The target was the probable 3-mercaptopyruvate sulfurtransferase (tum1) of Schizosaccharomyces pombe: MFSVGKKISFILPIKGVLQKLKDNAQKTVLLDATWYLPTDTKNGKKEYLESRLPGAQYFDIDEAKDHKNPLPHMLPPADEFASYVGKLGIDRNTNVIIYDRKGFFSSPRVFWTFKVFGHEHVFLFPNAFNAWKTEGLELETGEPRTPKPVVYEGAKLNKDLVASFDDIVKVIESPDAAGVHIVDARAHERFLGNVPESRPGLASGHIPTSINIPFTETTAAGITAPKPEEDLEKVFSSHGLTDKSVPIITSCGSGVTASVLFAALKECGFKDVRVYDESWSGYGKRANEDSSLLATGP

The starting design was a minibinder of 80 residues: DKYVRIRISGVDPELLRKFAEEVIRIAEKYGVKVEIYVDGDTIEITLRGLSEETAEWLIFELRWLAYELDIKVEVEFRKE

Predicted structure:
């Protein structure tokens, strides 16, 4: 059960972050989830090793994945997730506060990953570095702290937060009966099918019945934070998303920016939101082989 | 006087036009001025009237757009 619909937000300002860090009753771990585009010369792990929020551990999206799956960024098996986060000193009762250096870009993917495996004490800290420095707080440099590994028990994939290819097919075969919105976070021209896909073997276009909300429509300038809730509601309603009880499946290229939409929708109180983890990386391959799966244009 | 400059060459003209249209839309989002110069198969787009902070935001969004559209771009930020 996702609890975002209560008045307590999972998106924390610095004051909320500092309160949780001071709380001696429950362990809190900061996660640096910085990830850069494949075309970027920057490296998130390298930057983390140079400086980080004090005590932060690094969560590597490219390491914490299904290594047996050729698709990018696929969720790891539950036992591998548990082993990975346990090595970071995280057990089921640990408060996990996730940031990335851009602010609100790759951290929602890690947030979603924790939620998928049943971790309820997970939060997002957008614009973390700027907020930290504005408070006059120091960054940690030098060798990162090595956490004591712990056992993470009870990791189990929550199917209510993940959409499969079969789930997508059911929606497009009977769109009115399904009553589900598929929302595509990709750039408008990719959605329309007007540009070739950079990965070979992928059709150009979108999932039939889907609507396009490029993820940057939900972020503040610079992708530093989500827009305020009032503005998010305007973005979603302008695309016909007004009934918060209607199920939504988010998609993108590989599941990273679909998770930005996931977090934005949950912040606005949408009750049933899933991420299609394969996204276009998997679907586009199938659509290249079966044109009934492909739509182009508006 | 600060600017962000984008240079693109060797790209299909129709895709280049669409990229330029998206750059203009992004520039309007940040309230910056756009100058476009065409020299053969090269387009040079210059964005002016911005702070260093705005430049960082623009450069990231422009690189994301280029990645999404499979366009190789050269992006620079300069004072003067």
């Amino acid at each position: 059960m996702f609890s975002v619909g209560k008045k307590i937000s999972f998106i924390l300002p610095i004051k909320g972050v500092l309160q949780k860090l001071k709380d001696n009753a429950q362990k809190t771990v900061l996660l640096d989830a910085t990830w850069y585009l494949p075309t970027d010369t920057k490296n998130g792990k390298k930057e983390y090793l140079e400086s980080r929020l004090p005590g932060a551990q690094y969560f590597d999206i490219d390491e914490a994945k299904d290594h047996k799956n050729p698709l990018p960024h696929m969720l790891p098996p539950a036992d591998e997730f548990a082993s990975y986060v346990g090595k970071l000193g995280i057990d089921r009762n640990t408060n996990v506060i996730i940031y990335d250096r851009k602010g609100f870009f790759s951290s929602p993917r890690v947030f979603w990953t924790f939620k998928v495996f049943g971790h309820e004490h997970v939060f997002l800290f957008p614009n973390a570095f700027n907020a930290w420095k504005t408070e006059g707080l120091e960054l940690e440099t030098g060798e990162p702290r090595t956490p004591k590994p712990v056992v993470y028990e009870g990791a189990k994939l929550n199917k209510d937060l993940v959409a499969s290819f079969d789930d997508i097919v059911k929606v497009i075969e009977s769109p009115d009966a399904a009553g589900v919105h598929i929302v595509d976070a990709r750039a408008h021209e990719r959605f329309l099918g007007n540009v070739p896909e950079s990965r070979p073997g992928l059709a150009s276009g979108h999932i039939p019945t889907s609507i396009n909300i490029p993820f940057t429509e939900t972020t503040a300038a610079g992708i530093t934070a989500p827009k305020p809730e009032e503005d998010l509601e305007k973005v979603f309603s302008s695309h016909g998303l007004t009934d918060k009880s209607v199920p939504i499946i988010t998609s993108c290229g590989s599941g990273v920016t679909a998770s930005v939409l996931f977090a934005a929708l949950k912040e606005c109180g949408f009750k049933d939101v899933r991420v299609y983890d394969e996204s276009w990386s998997g679907y586009g391959k199938r659509a290249n082989e079966d044109s009934s799966l492909l739509a182009t244009g508006p | 006087d600060k600017y962000v400059r984008i240079r693109i060459s060797g790209v299909d003209p129709e895709l280049l036009r669409k990229f330029a249209e998206e750059v203009i839309r992004i520039a309007e989002k940040y309230g910056v001025k756009v100058e476009i110069y065409v020299d053969g198969d090269t387009i040079e787009i210059t964005l002016r009237g911005l702070s260093e902070e705005t430049a960082e935001w623009l450069i990231f969004e422009l690189r994301w757009l280029a990645y999404e559209l499979d366009i190789k771009v050269e992006v620079e930020f300069r004072k003067e």

The site on the target consisted largely of loops. It offered nonpolar surface at Tyr36, Leu37, Phe105, Phe215 and Ile223, amides at Asn127 and Asn130, and neighboring opposite charges at Glu189 and Arg190. All structures and outcomes here were computed, and no affinity was measured. Each trial was built on the best design so far, the incumbent, and compared with it.

Trial 1 placed E22R in the binder's first helix, E53D in its second and D70G in a loop. The original residues had no assignable partners, since the starting design could not be placed reliably on the target. Predicted binding stayed equally poor. The placement remained uncertain, and the mutations were dropped.

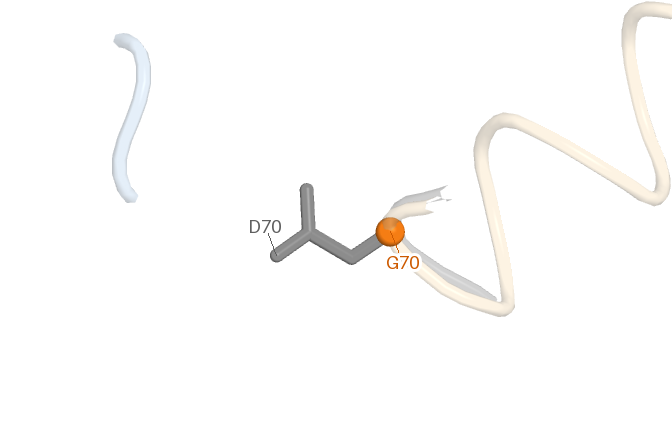
D70G is shown with the old binder laid onto the new pose, the old side chain gray and the new orange; target residues, elsewhere blue, are too distant to appear. Here and below, any dashes link polar atoms that lie close in one sampled model; a bond that most other predictions lack is treated as absent in the text.

Trial 2 changed the second helix with E61M, R63L and W64Q, again at positions without known partners. The mutant preserved the same poor predicted binding. It offered no dependable interface to interpret and was discarded.

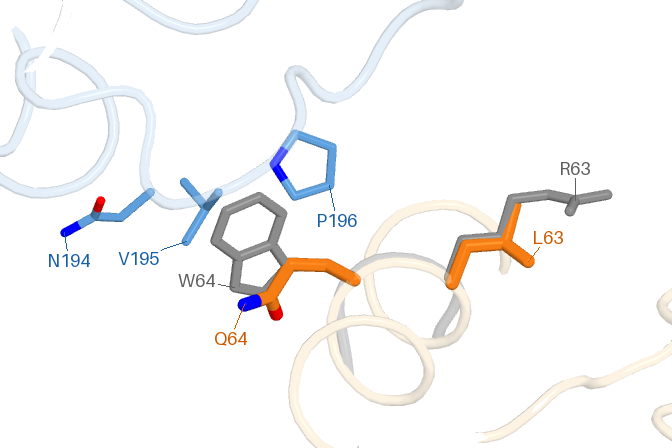
W64Q and R63L appear with target Asn194, Val195 and Pro196, the old binder laid onto the new pose.

Trial 3 combined G40N in a loop with E61Y and Y67W in the second helix, where contacts were still undefined. The mutations were predicted to strengthen binding greatly, and all were kept. A defined complex emerged, with binder Tyr61 against target Thr216 and binder Trp67 across target Leu37, Pro38 and Thr39, while the new asparagine made no lasting contact. Added aromatic surface probably helped seat the helix, although no mutation was tested alone.

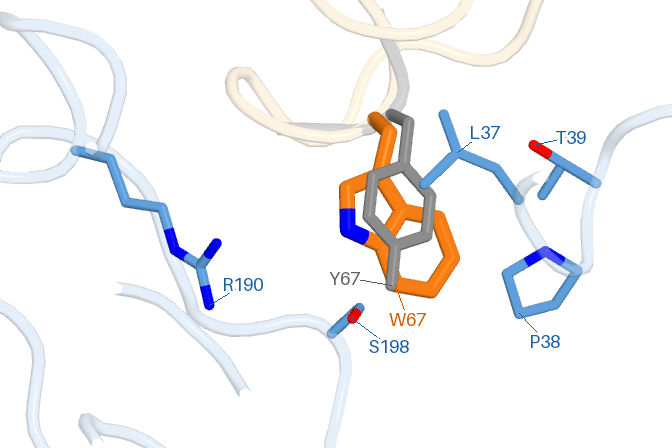
Y67W appears with target Leu37, Pro38, Thr39, Arg190 and Ser198.

Trial 4 paired E53Y with the reversion W67Y. The glutamate had grazed target Asn130, and the tryptophan had covered target Leu37 through Thr39. Grafting the pair onto the incumbent greatly loosened its modelled grip, and it was rejected. No reliable pose survived. The smaller ring at binder position 67 may have contributed, but either mutation could have been responsible.

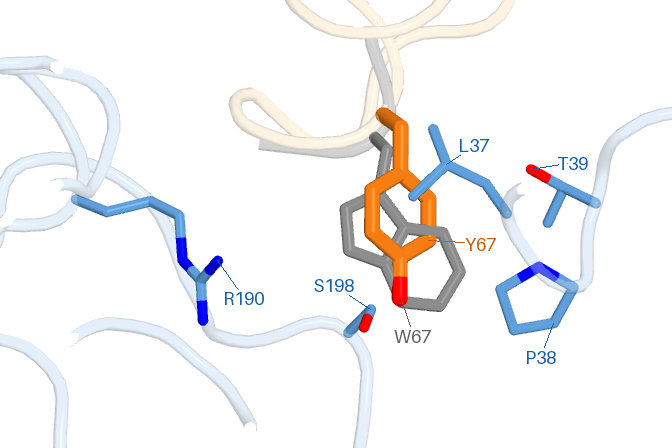
W67Y appears with target Leu37, Pro38, Thr39, Arg190 and Ser198.

Trial 5 made K18Y alone, in the first helix, where the lysine had formed a salt bridge with target Glu189. When it was applied, computed binding fell steeply, so the lysine stayed. Tyrosine still lay against the glutamate but could not complement its charge, the likely cause of the loss. Binder Leu15 and Leu69 also lost their packing on that glutamate, and new hydrogen bonds from the binder's backbone to target Arg199 did not compensate.

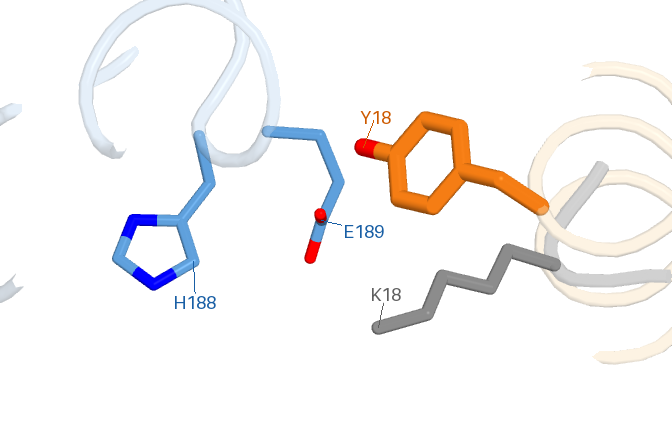
K18Y appears with target His188 and Glu189.

Trial 6 altered binder loops with D12N and V32I. The aspartate had brushed target Asn194, and the valine had no regular partner. Relative to the incumbent, the mutant was a better predicted binder and took its place. Contacts at both positions were unchanged and did not explain the gain.

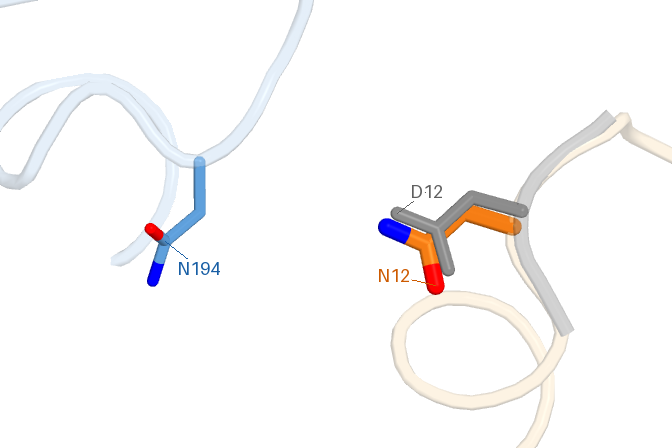
D12N appears with target Asn194.

Trial 7 introduced K33E, W67Y and D70G. The lysine, in the second strand, had lain outside the interface; the tryptophan had covered target Leu37 through Thr39, and the aspartate had skimmed target Val195, Pro196 and Ser198. Predicted binding was about steady, and the incumbent remained. Binder Tyr67 held target Leu37 and Thr39 but not Pro38, suggesting that a smaller ring could suffice in this background.

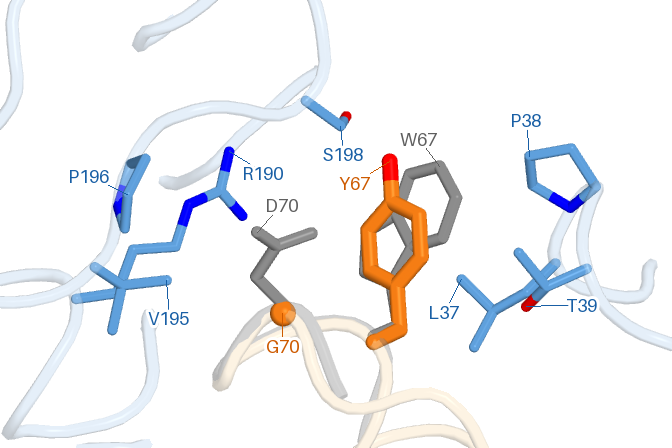
W67Y and D70G appear with target Leu37, Pro38, Thr39, Arg190, Val195, Pro196 and Ser198.

Trial 8 made K29E in the first helix, T46V in the third strand and L69M in the second helix. Only the leucine had touched the target, at Glu189. The mutant roughly preserved computed binding and was not adopted. Methionine merely grazed target Glu189 and Val195, while binder Trp64 traded target Thr216 for Phe105, so gains and losses may have cancelled.

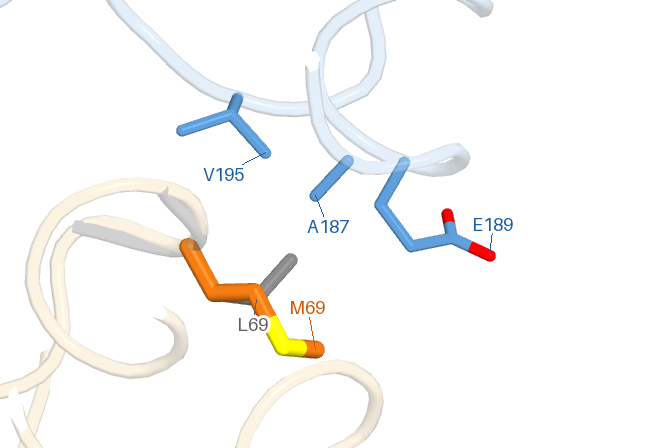
L69M appears with target Ala187, Glu189 and Val195.

Trial 9 joined V11M, at a loop position without steady contacts, to E53Y and D70G. In this incumbent, binder Glu53 had hydrogen-bonded to target Asn130, and binder Asp70 had only skimmed the surface. The set was predicted to leave binding essentially unchanged and was not kept. The tyrosine hydrogen-bonded to target Asn127 and rested on Asn130, plausibly replacing one polar interaction with another.

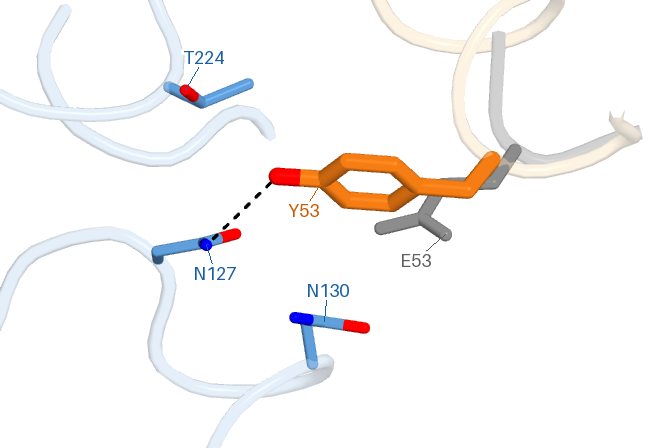
E53Y appears with target Asn127, Asn130 and Thr224.

Trial 10 combined V11M, E53Y and W67Y with V75I in the fourth strand. Neither valine had engaged the target, whereas the glutamate had met its Asn130 and the tryptophan its Leu37 loop. Grafting these onto the incumbent severely loosened the predicted grip, and they were abandoned. The pose became uncertain. All but V75I had been tolerated in other combinations, so either that mutation or this particular grouping may have been at fault.

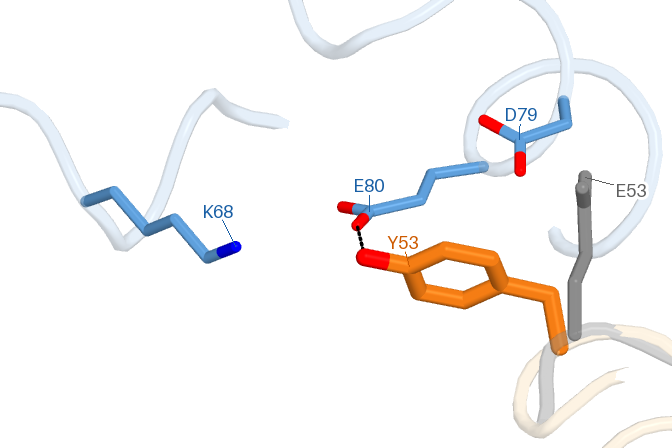
E53Y appears with target Lys68, Asp79 and Glu80, the old binder laid onto the new pose.

Trial 11 coupled K2V, at a loop residue with no steady partner, with E53Y, at the glutamate bonded to target Asn130. When both were applied, expected binding dropped sharply, and the incumbent stood. Without a trustworthy pose, contacts could not account for the loss or assign it to one mutation.

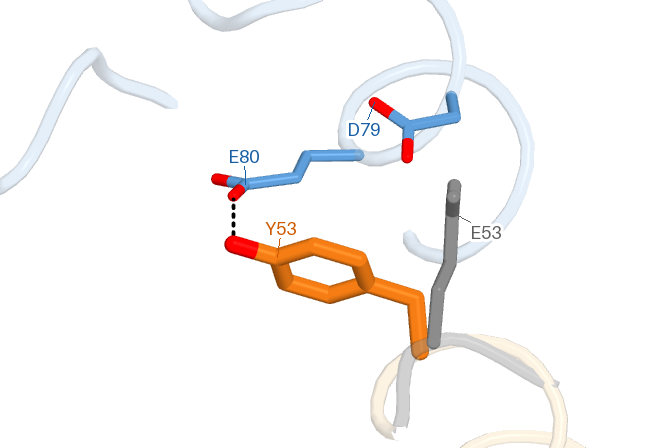
E53Y appears with target Asp79 and Glu80, the old binder laid onto the new pose.

Trial 12 brought together D39E in the second strand, S51D in a loop, E53Y, W67Y and L69M. The first two positions had made no lasting contact; the others had touched target Asn130, the Leu37 loop and Glu189, respectively. The mutant was a slightly better predicted binder and became the incumbent. Binder Tyr53 hydrogen-bonded to target Asn127 and packed against both it and Asn130. Binder Tyr67 held target Leu37 and Thr39, while the methionine touched only lightly. Binder Trp64 and Asp70 gained packing on target Phe105 and Pro196, respectively. Together these gains may have narrowly outweighed packing lost at target Asp40 and Arg186.

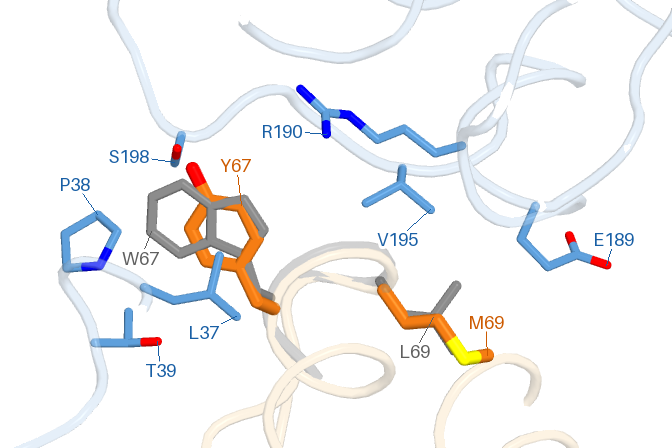
W67Y and L69M appear with target Leu37, Pro38, Thr39, Glu189, Arg190, Val195 and Ser198.

Trial 13 made Y53H and Y61L, replacing the tyrosine at target Asn127 and Asn130 and the one at target Thr216. Predicted binding was slightly lower, and both tyrosines were retained. Histidine reached target Asn130 but lost the hydrogen bond to Asn127, and leucine only brushed target Thr216, Gly222 and Ile223. The shorter side chains probably fitted less fully, though their effects were not separated.

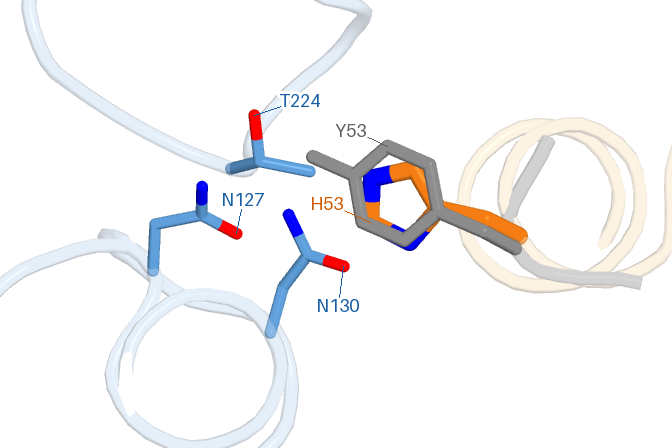
Y53H appears with target Asn127, Asn130 and Thr224.

Trial 14 made Y53T and R63W in the second helix. The tyrosine had engaged target Asn127 and Asn130, and the arginine had lightly touched target Leu37, Thr39 and Asp40. The mutant's computed binding was greatly diminished, and it was rejected. No dependable complex remained. Lost reach at binder position 53 or added bulk at 63 might have been the cause.

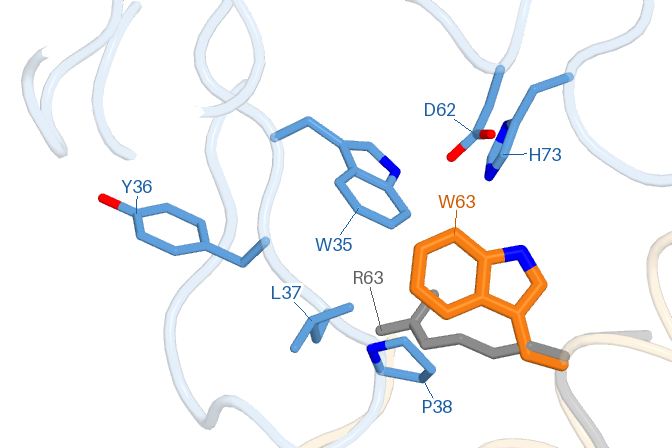
R63W appears with target Trp35, Tyr36, Leu37, Pro38, Asp62 and His73, the old binder laid onto the new pose.

The best design came from trial 12, with a confidently modelled interface and far better predicted binding than the start. It carried D12N, V32I, D39E, G40N, S51D, E53Y, E61Y and L69M: DKYVRIRISGVNPELLRKFAEEVIRIAEKYGIKVEIYVENDTIEITLRGLDEYTAEWLIFYLRWLAYEMDIKVEVEFRKE

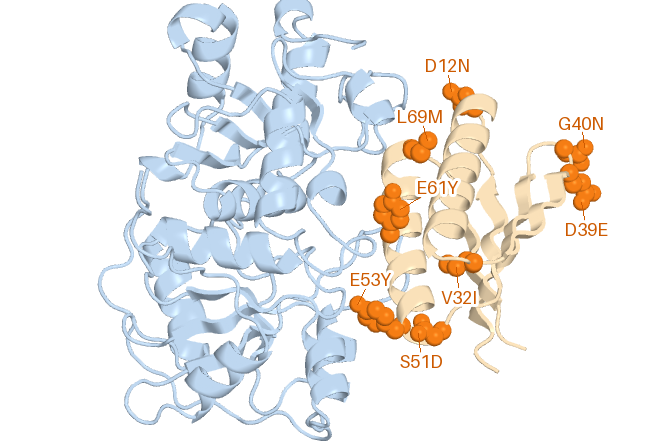
The whole final complex is shown with the target pale blue, the binder pale orange and the side chains that differ from the start as orange spheres.

The predictions favored an aromatic face along the binder's second helix. Its Trp57 lay on target Ala221, Gly222 and Thr224; its Phe60 on target Tyr36, Lys102, Phe105 and Ile223; and its Trp64 on target Leu37, Phe105, Ala187, Phe215 and Thr216, although none of these rings was tested alone. Tyrosine suited binder position 61, against target Thr216. Position 67 accepted tryptophan or, in some backgrounds, tyrosine against target Leu37 and Thr39. Binder position 53 did best with a side chain able to hydrogen-bond to target Asn127 or Asn130.

Complementary charges completed the interface: binder Lys18, beside Leu15, paired with target Glu189, and binder Glu68 with target Arg190. The predictions argued most directly against replacing that lysine with an uncharged ring, and also against combining a short residue at binder position 53 with a bulky one at 63. They further warned against assuming that a tolerated mutation would transfer, since E53Y and W67Y appeared together both in the best design and in designs that lost their pose.